The target is an exonuclease domain-containing protein from the Patescibacteria group, possibly a single domain of it.

Target sequence: MSELIFLDTEATGNEPSKDRLCQVCYKTSPNPLLELGEGGDVVQMRSSYFKPPIPISVKAMSITHITNKMVENAEAFSQSEMKRELESLLKNGVLVAHNALFDIAMLKAEGLEVPRFIDTLRVTRYLDPDNKIPEHNIQYLRYFLELEVPGTAHDAKGDVNVLEALFKRLYTKLPDIEKMIEISSRPTLFKNFIFGKYKGKPIAEVQKTDRRYMEWLLNTMLASEQDTDEDWIYTLKTYLR

Starting minibinder: RNRYRFEILMRMARLLLRILRRGGDSETREYIKDFMEEMKDYLANDGDEISSSEYDELKDLLDELEEEYNK

Folding the sequences together gives this model.
Amino acid sequence: MSELIFLDTEATGNEPSKDRLCQVCYKTSPNPLLELGEGGDVVQMRSSYFKPPIPISVKAMSITHITNKMVENAEAFSQSEMKRELESLLKNGVLVAHNALFDIAMLKAEGLEVPRFIDTLRVTRYLDPDNKIPEHNIQYLRYFLELEVPGTAHDAKGDVNVLEALFKRLYTKLPDIEKMIEISSRPTLFKNFIFGKYKGKPIAEVQKTDRRYMEWLLNTMLASEQDTDEDWIYTLKTYLR
Amino acid sequence: RNRYRFEILMRMARLLLRILRRGGDSETREYIKDFMEEMKDYLANDGDEISSSEYDELKDLLDELEEEYNK
Repeated sequence: MSELIFLDTEATGNEPSKDRLCQVCYKTSPNPLLELGEGGDVVQMRSSYFKPPIPISVKAMSITHITNKMVENAEAFSQSEMKRELESLLKNGVLVAHNALFDIAMLKAEGLEVPRFIDTLRVTRYLDPDNKIPEHNIQYLRYFLELEVPGTAHDAKGDVNVLEALFKRLYTKLPDIEKMIEISSRPTLFKNFIFGKYKGKPIAEVQKTDRRYMEWLLNTMLASEQDTDEDWIYTLKTYLR
Repeated sequence: RNRYRFEILMRMARLLLRILRRGGDSETREYIKDFMEEMKDYLANDGDEISSSEYDELKDLLDELEEEYNK
């Protein structure tokens, strides 16, 4: 039995080398095929704040709406009961997150390894090869795909409910957990540019008309030591072979 | 974070700014010029898809790129 753990995190920033978690919310789902309200098994939802080792900046507070006062008496995630619970769940379960590599990197920085995961961003892109979906942030997808999401919260619990609704929609199109894991573990292969000089153009066409631009772009991305884009590096390497 | 296109534009802008500060060749400068035009188009046509703080952050990077490009 593969238990699904829908997870969303908030952190002091986007750099796992220095930033740490200040909120984690997760929801467990033991059977993705059941559409019963309870699913036949117990569904668990947990949300907690955590005190990071560095103060939350004003900029980070403006984005997350998590203040230093809200976390002043909380424990660090790395020392928490929730970390231990997640370690146990993820031993045999599957993490589900949107842009999961970010959450996985942040969890790893806190000492929690994630052996198996589904990245709903990568699965969404796999199922949209013609790039018909204009934007891929999770709230955009909620409304573009007309997902039915319980509640109206704009907090981490609300985000996890949107994530679960997105997953269920993806599952109706690809009812194969192991395939979703496989897709999530590999970089996305884009068909069209989504940025730059050739935004909206087929990459195969640009390869034939301006291969030099693609070589320059690849070399520029490879020169980065800390801000690598795995998906675009993979895509450019693939087309430039 | 949930704005992948915004994030890739920010990442590329920072990278290209470092390249300009080191003195790129004419081909690289042409590509940077094209990228700055993409940033301008994004801010003008898609800027309402991001928060005002995110908009200002991308615009600040564009202004830095333009300043360095014109040195």

All structures and effects on binding described here are a model's presumably reasonable predictions, and none was measured.

The first candidate carried N2→Y and L16→A, and it came out behind the starting design in the prediction. N2, in the binder's opening loop, had only grazed target N137, while L16, on its first helix, had rested against target W216. Shortening the leucine may have uncovered the tryptophan, but the candidate could not be placed reliably, and neither mutation could be singled out.

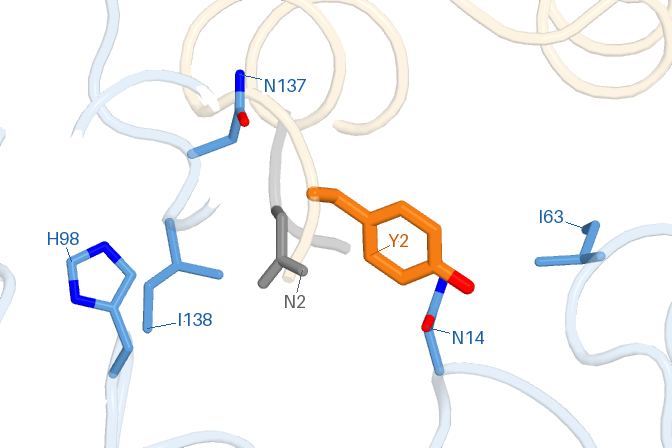
N2→Y is shown near target H98, N137 and I138, with the old side chain gray, the new one orange and target residues blue. Each close-up shows one of several predicted models, with close polar atoms joined by dashes; the text goes by what most predictions agree on, which may be fewer bonds.

Y4→L, I8→E and E49→Q together ranked worse. On the first helix, Y4 had touched target R125, F190, I194 and W232 and hydrogen-bonded to D229, while I8 lay against F195 and W232. The new binding mode was uncertain. Losing the hydroxyl and putting a charge beside aromatic rings plausibly outweighed any relief from neutralizing E49, on the second helix near target E135.

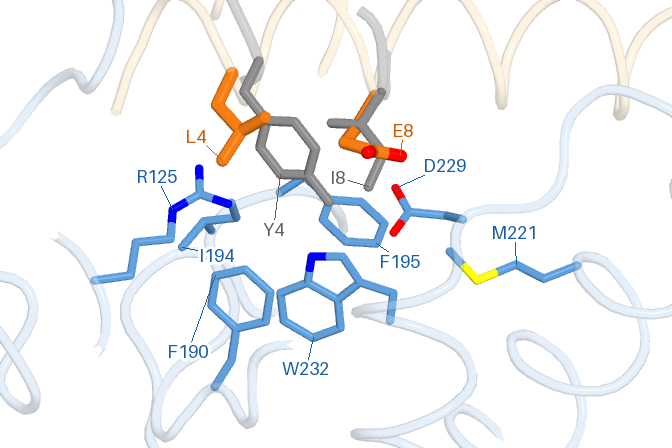
Y4→L and I8→E are overlaid on the earlier pose, near target R125, F190, F195 and W232.

R11→L, made alone, was predicted to bind better and became the best design so far. The arginine, on the first helix, had formed a salt bridge with target D229 and a hydrogen bond to the backbone of D227. Leucine gave these up and settled against D227 and T228. Even an acidic loop offers carbon surface, and covering it apparently served better than an exposed ion pair, which must compete with water.

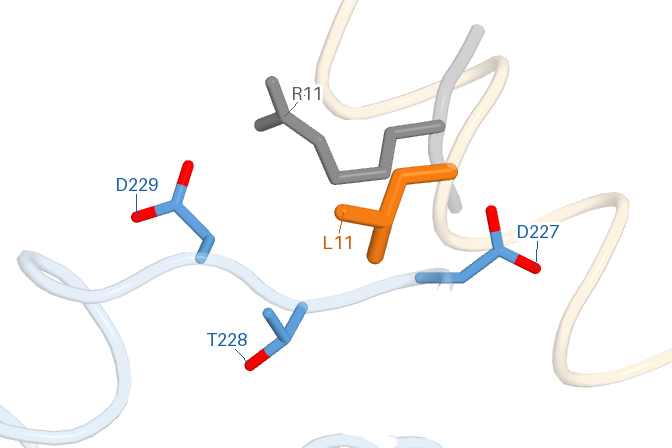
R11→L is shown beside target D227, T228 and D229.

With R1→F, R5→W and S53→E added, the design fell far behind in the prediction. Binder R1 had hydrogen-bonded through its backbone to target N137, R5 had lain against target K199, and S53, on the third helix, had no lasting contact. The bulky rings may have fitted poorly, although the model offered no dependable arrangement to confirm this.

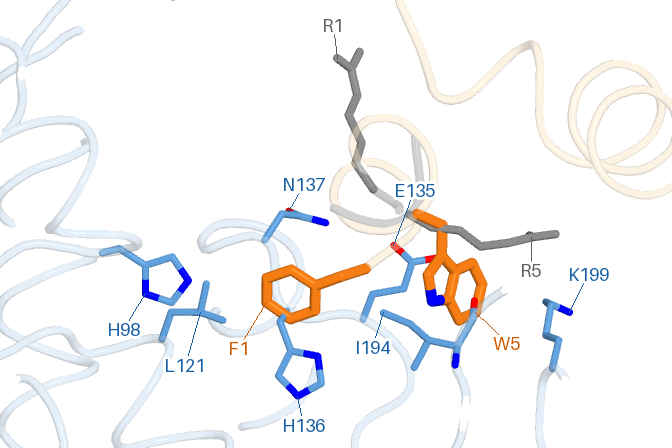
R1→F and R5→W are overlaid on the earlier pose, near target N137, I194 and K199.

The combination of I8→A, L16→T and S26→A ranked far worse. I8 had touched target F195 and D229, and L16 had covered W216, whereas S26, on the second helix, made no regular contact. Trimming two hydrophobic side chains at once may have left this design too little grip, but its position on the target was unresolved.

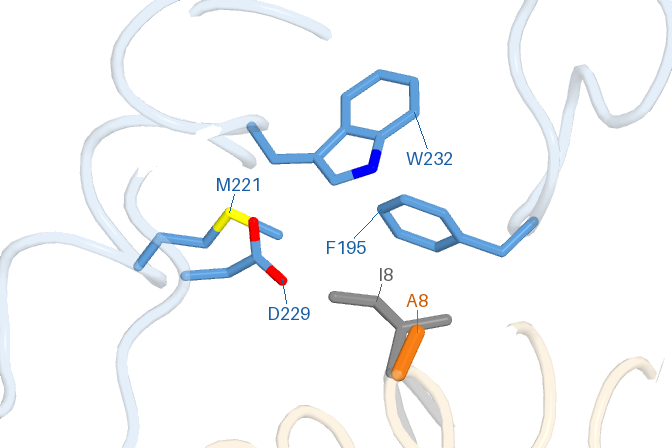
I8→A is overlaid on the earlier pose, among target F195, M221, D229 and W232.

R1→M with Y4→R came out ahead in the prediction, and both were kept. M1 only brushed target P134, replacing the contact with N137. R4 lost the tyrosine's hydrogen bond to D229 but stayed against R125 and F190 and formed a salt bridge with D231. Arginine's long stem and charged tip probably suited this mixed aromatic and acidic site, despite the positive R125 nearby. Binder E49 also no longer sat near target E135, so the gain had several possible sources.

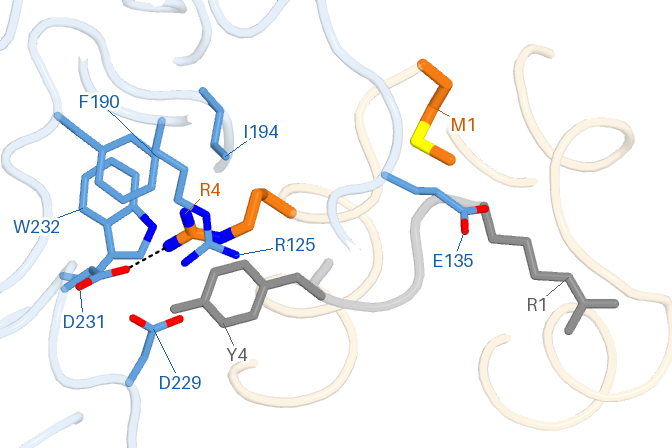
Y4→R and R1→M are shown with target R125, E135, F190, D229 and D231.

Next came R5→E, L16→T and I19→Q, which were predicted to bind better and were all carried forward. E5 gave up a hydrogen bond to the backbone of target I194 but turned the repulsion with K199 into a salt bridge. T16 still touched W216, and Q19, further along the first helix, hydrogen-bonded to T220, which isoleucine had scarcely reached. The charge reversal was an appealing explanation, though it was not tested alone.

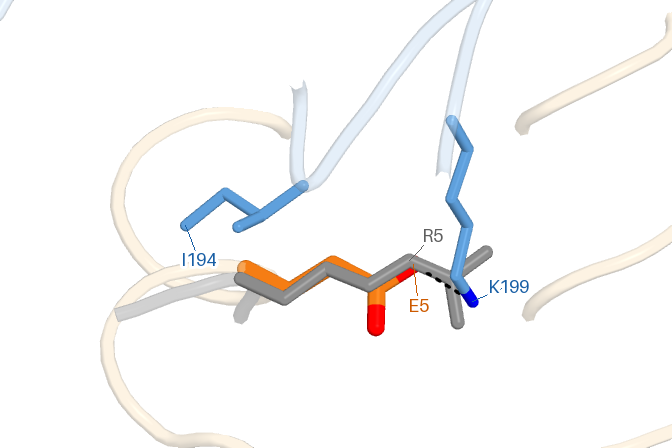
R5→E is shown beside target I194 and K199.

A candidate with E5→Y, L11→S and Q19→M ranked worse. Y5 spread over target I194, F195 and K199 without the salt bridge. S11 hydrogen-bonded to the backbone of D227 but no longer covered D227 through D229 as leucine had. M19 exchanged the hydrogen bond to T220 for nonpolar contact with T220 and A223. The new contacts seemingly did not repay the lost charge pairing and loop coverage.

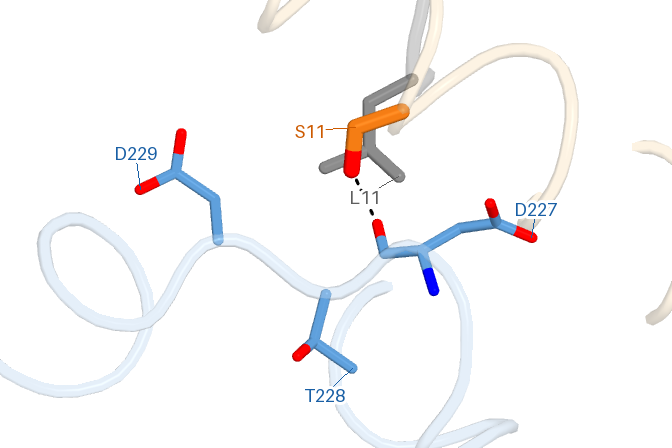
L11→S is shown beside target D227, T228 and D229.

I8→K together with L11→R was predicted to bind far worse, and no trustworthy complex emerged. I8 had occupied a largely hydrophobic site formed by target F195, M221, D229 and W232, where a lysine would probably be costly to bury. Restoring R11 also undid the earlier favorable mutation against the acidic loop.

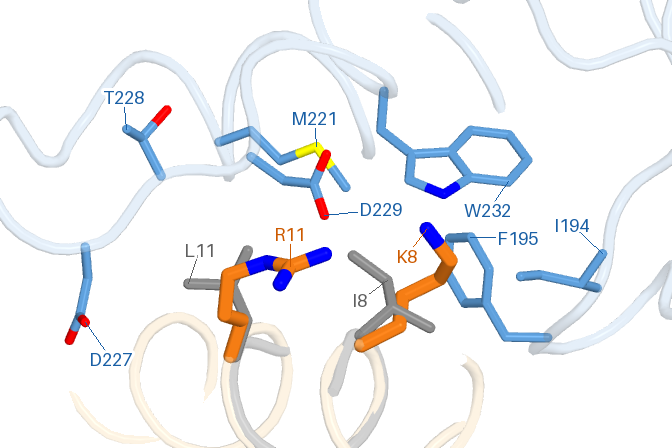
I8→K and L11→R are overlaid on the earlier pose, near target F195, M221, D227, D229 and W232.

F35→L and E57→N left the ranking about level and were not kept. These positions, on the binder's second and third helices, had no consistent contact with the target before or after, which probably explained the indifference.

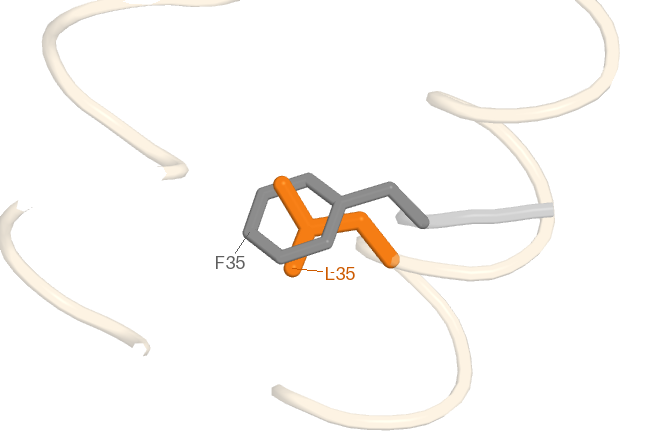
F35→L is shown with no target residue close enough to be drawn.

The candidate combining I8→A, T28→S and Y42→F ranked better and became the best design so far. A8 retained only F195 of the isoleucine's target partners. On the second helix, S28 hydrogen-bonded to target W216, which T28 had only skimmed, while position 42 stayed clear of the target. Binder Q19 lost its hold on T220 and bonded to W216 instead. The bonds to the tryptophan may have helped, but no mutation was isolated. Since I8→A and L16→T had appeared together in a much poorer candidate, their effect seemed to depend on the surrounding sequence.

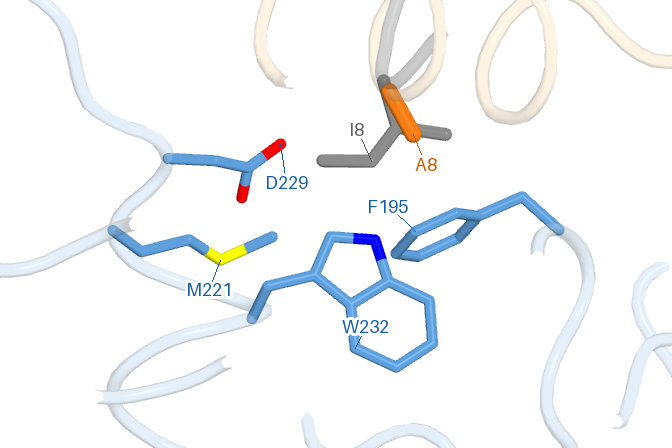
I8→A is shown among target F195, M221, D229 and W232.

The single mutation Y31→R came out far behind in the prediction. The tyrosine, on the second helix, had nestled against target Y213 and W216. Arginine kept only W216, and binder T16 lost its contact with that ring too. A flexible, charged side chain apparently could not replace a flat ring against this aromatic pair.

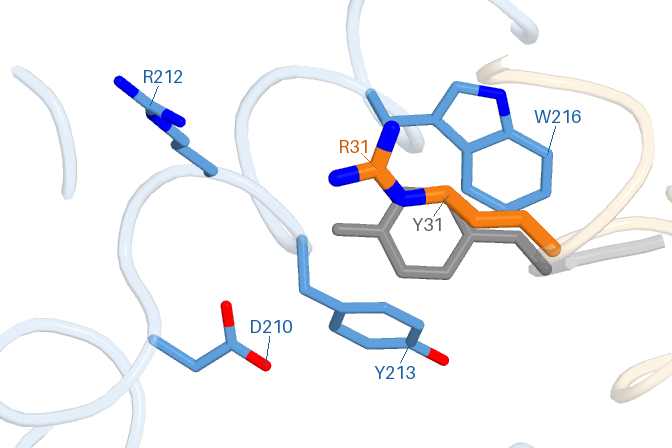
Y31→R is shown near target D210, R212, Y213 and W216.

L11→W with R14→Q also ranked far worse. L11 had fitted against target D227 through D229, and R14, a helical turn away, had formed a salt bridge with D227. Tryptophan may have been too large, and glutamine could not supply the charge, but the predicted placement was too doubtful to separate these effects.

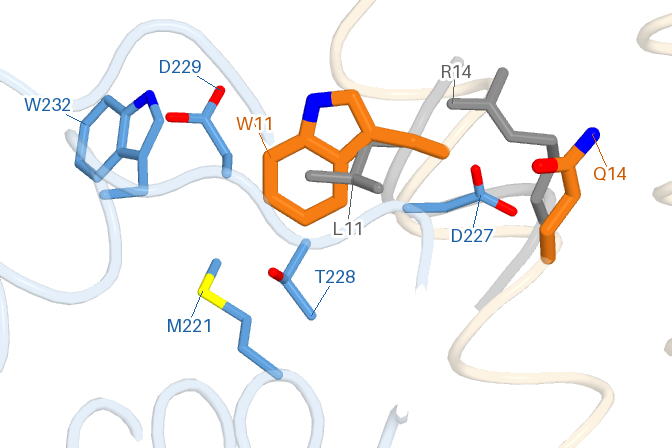
L11→W and R14→Q are overlaid on the earlier pose, near target D227, T228, D229 and W232.

Q19→L was predicted to bind about equally well, so glutamine stayed. Leucine traded the hydrogen bond to target W216 for contact with T220 and A223. Elsewhere, binder L15 reached A223 while R18 lost its salt bridge to D227, and the gains and losses appeared to cancel.

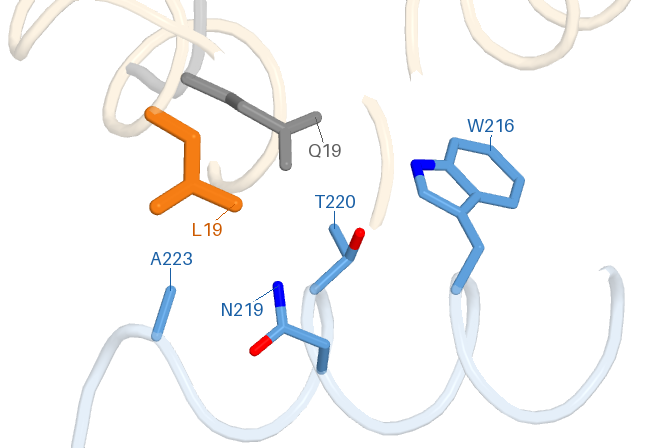
Q19→L is shown near target W216, T220 and A223.

With R4→Q, E5→K and E27→K, the candidate was predicted to bind far worse. R4 had paired with target D229 and D231, and E5 with K199, while E27, on the second helix, hardly touched R212. The mutations removed those pairings and put lysines where positive target residues had been near. Mismatched charge was a likely cause, though the model found no convincing pose.

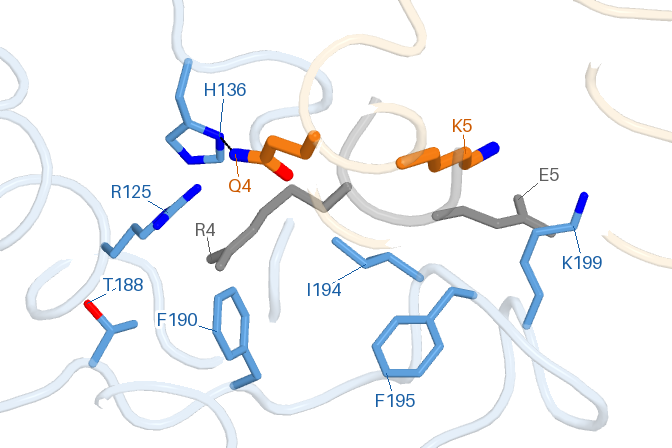
R4→Q and E5→K are overlaid on the earlier pose, near target R125, F190 and K199.

The best design overall carried R1→M, Y4→R, R5→E, I8→A, R11→L, L16→T, I19→Q, T28→S and Y42→F. It ranked far better than the start, and its interface was predicted with confidence.

Final sequence: MNRREFEALMLMARLTLRQLRRGGDSESREYIKDFMEEMKDFLANDGDEISSSEYDELKDLLDELEEEYNK

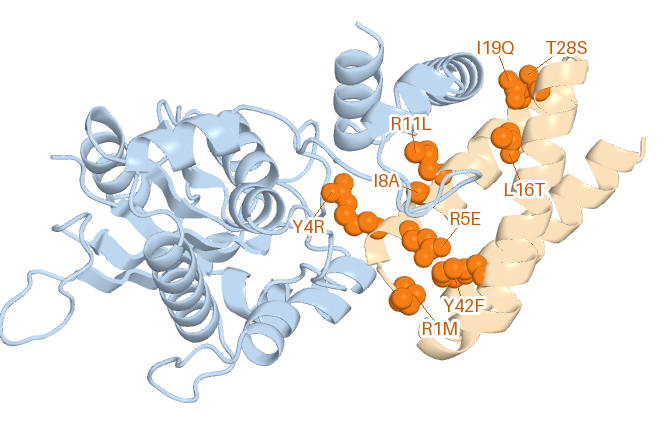
The final complex is shown with the target pale blue, the binder pale orange and the side chains that differ from the start as orange spheres.

The predictions favored a binder whose first helix laid nonpolar side chains along the target, with matching charges around them. Binder M12 and L15, never mutated, covered the patch around target T220 and M221, with M12 also reaching F195, W216 and L217. The clearest preferences, each supported by a single mutation, were for leucine at binder position 11 against the D227–D229 loop and an aromatic ring at 31 against Y213 and W216. Binder T16 also touched W216, and the polar Q19 and S28 hydrogen-bonded to it.

On less direct evidence, the predictions favored arginine at binder position 4 for target D229 and D231, glutamate at 5 for K199, arginine at 14 for D227, and a nonpolar residue at 8 beside F195, where alanine could suffice. Position 19 accepted glutamine or leucine. Arginine at 11 or 31 was disfavored, as were, in combination with other mutations, a charge at 8, a positive or bulky residue at 5, and serine or tryptophan at 11.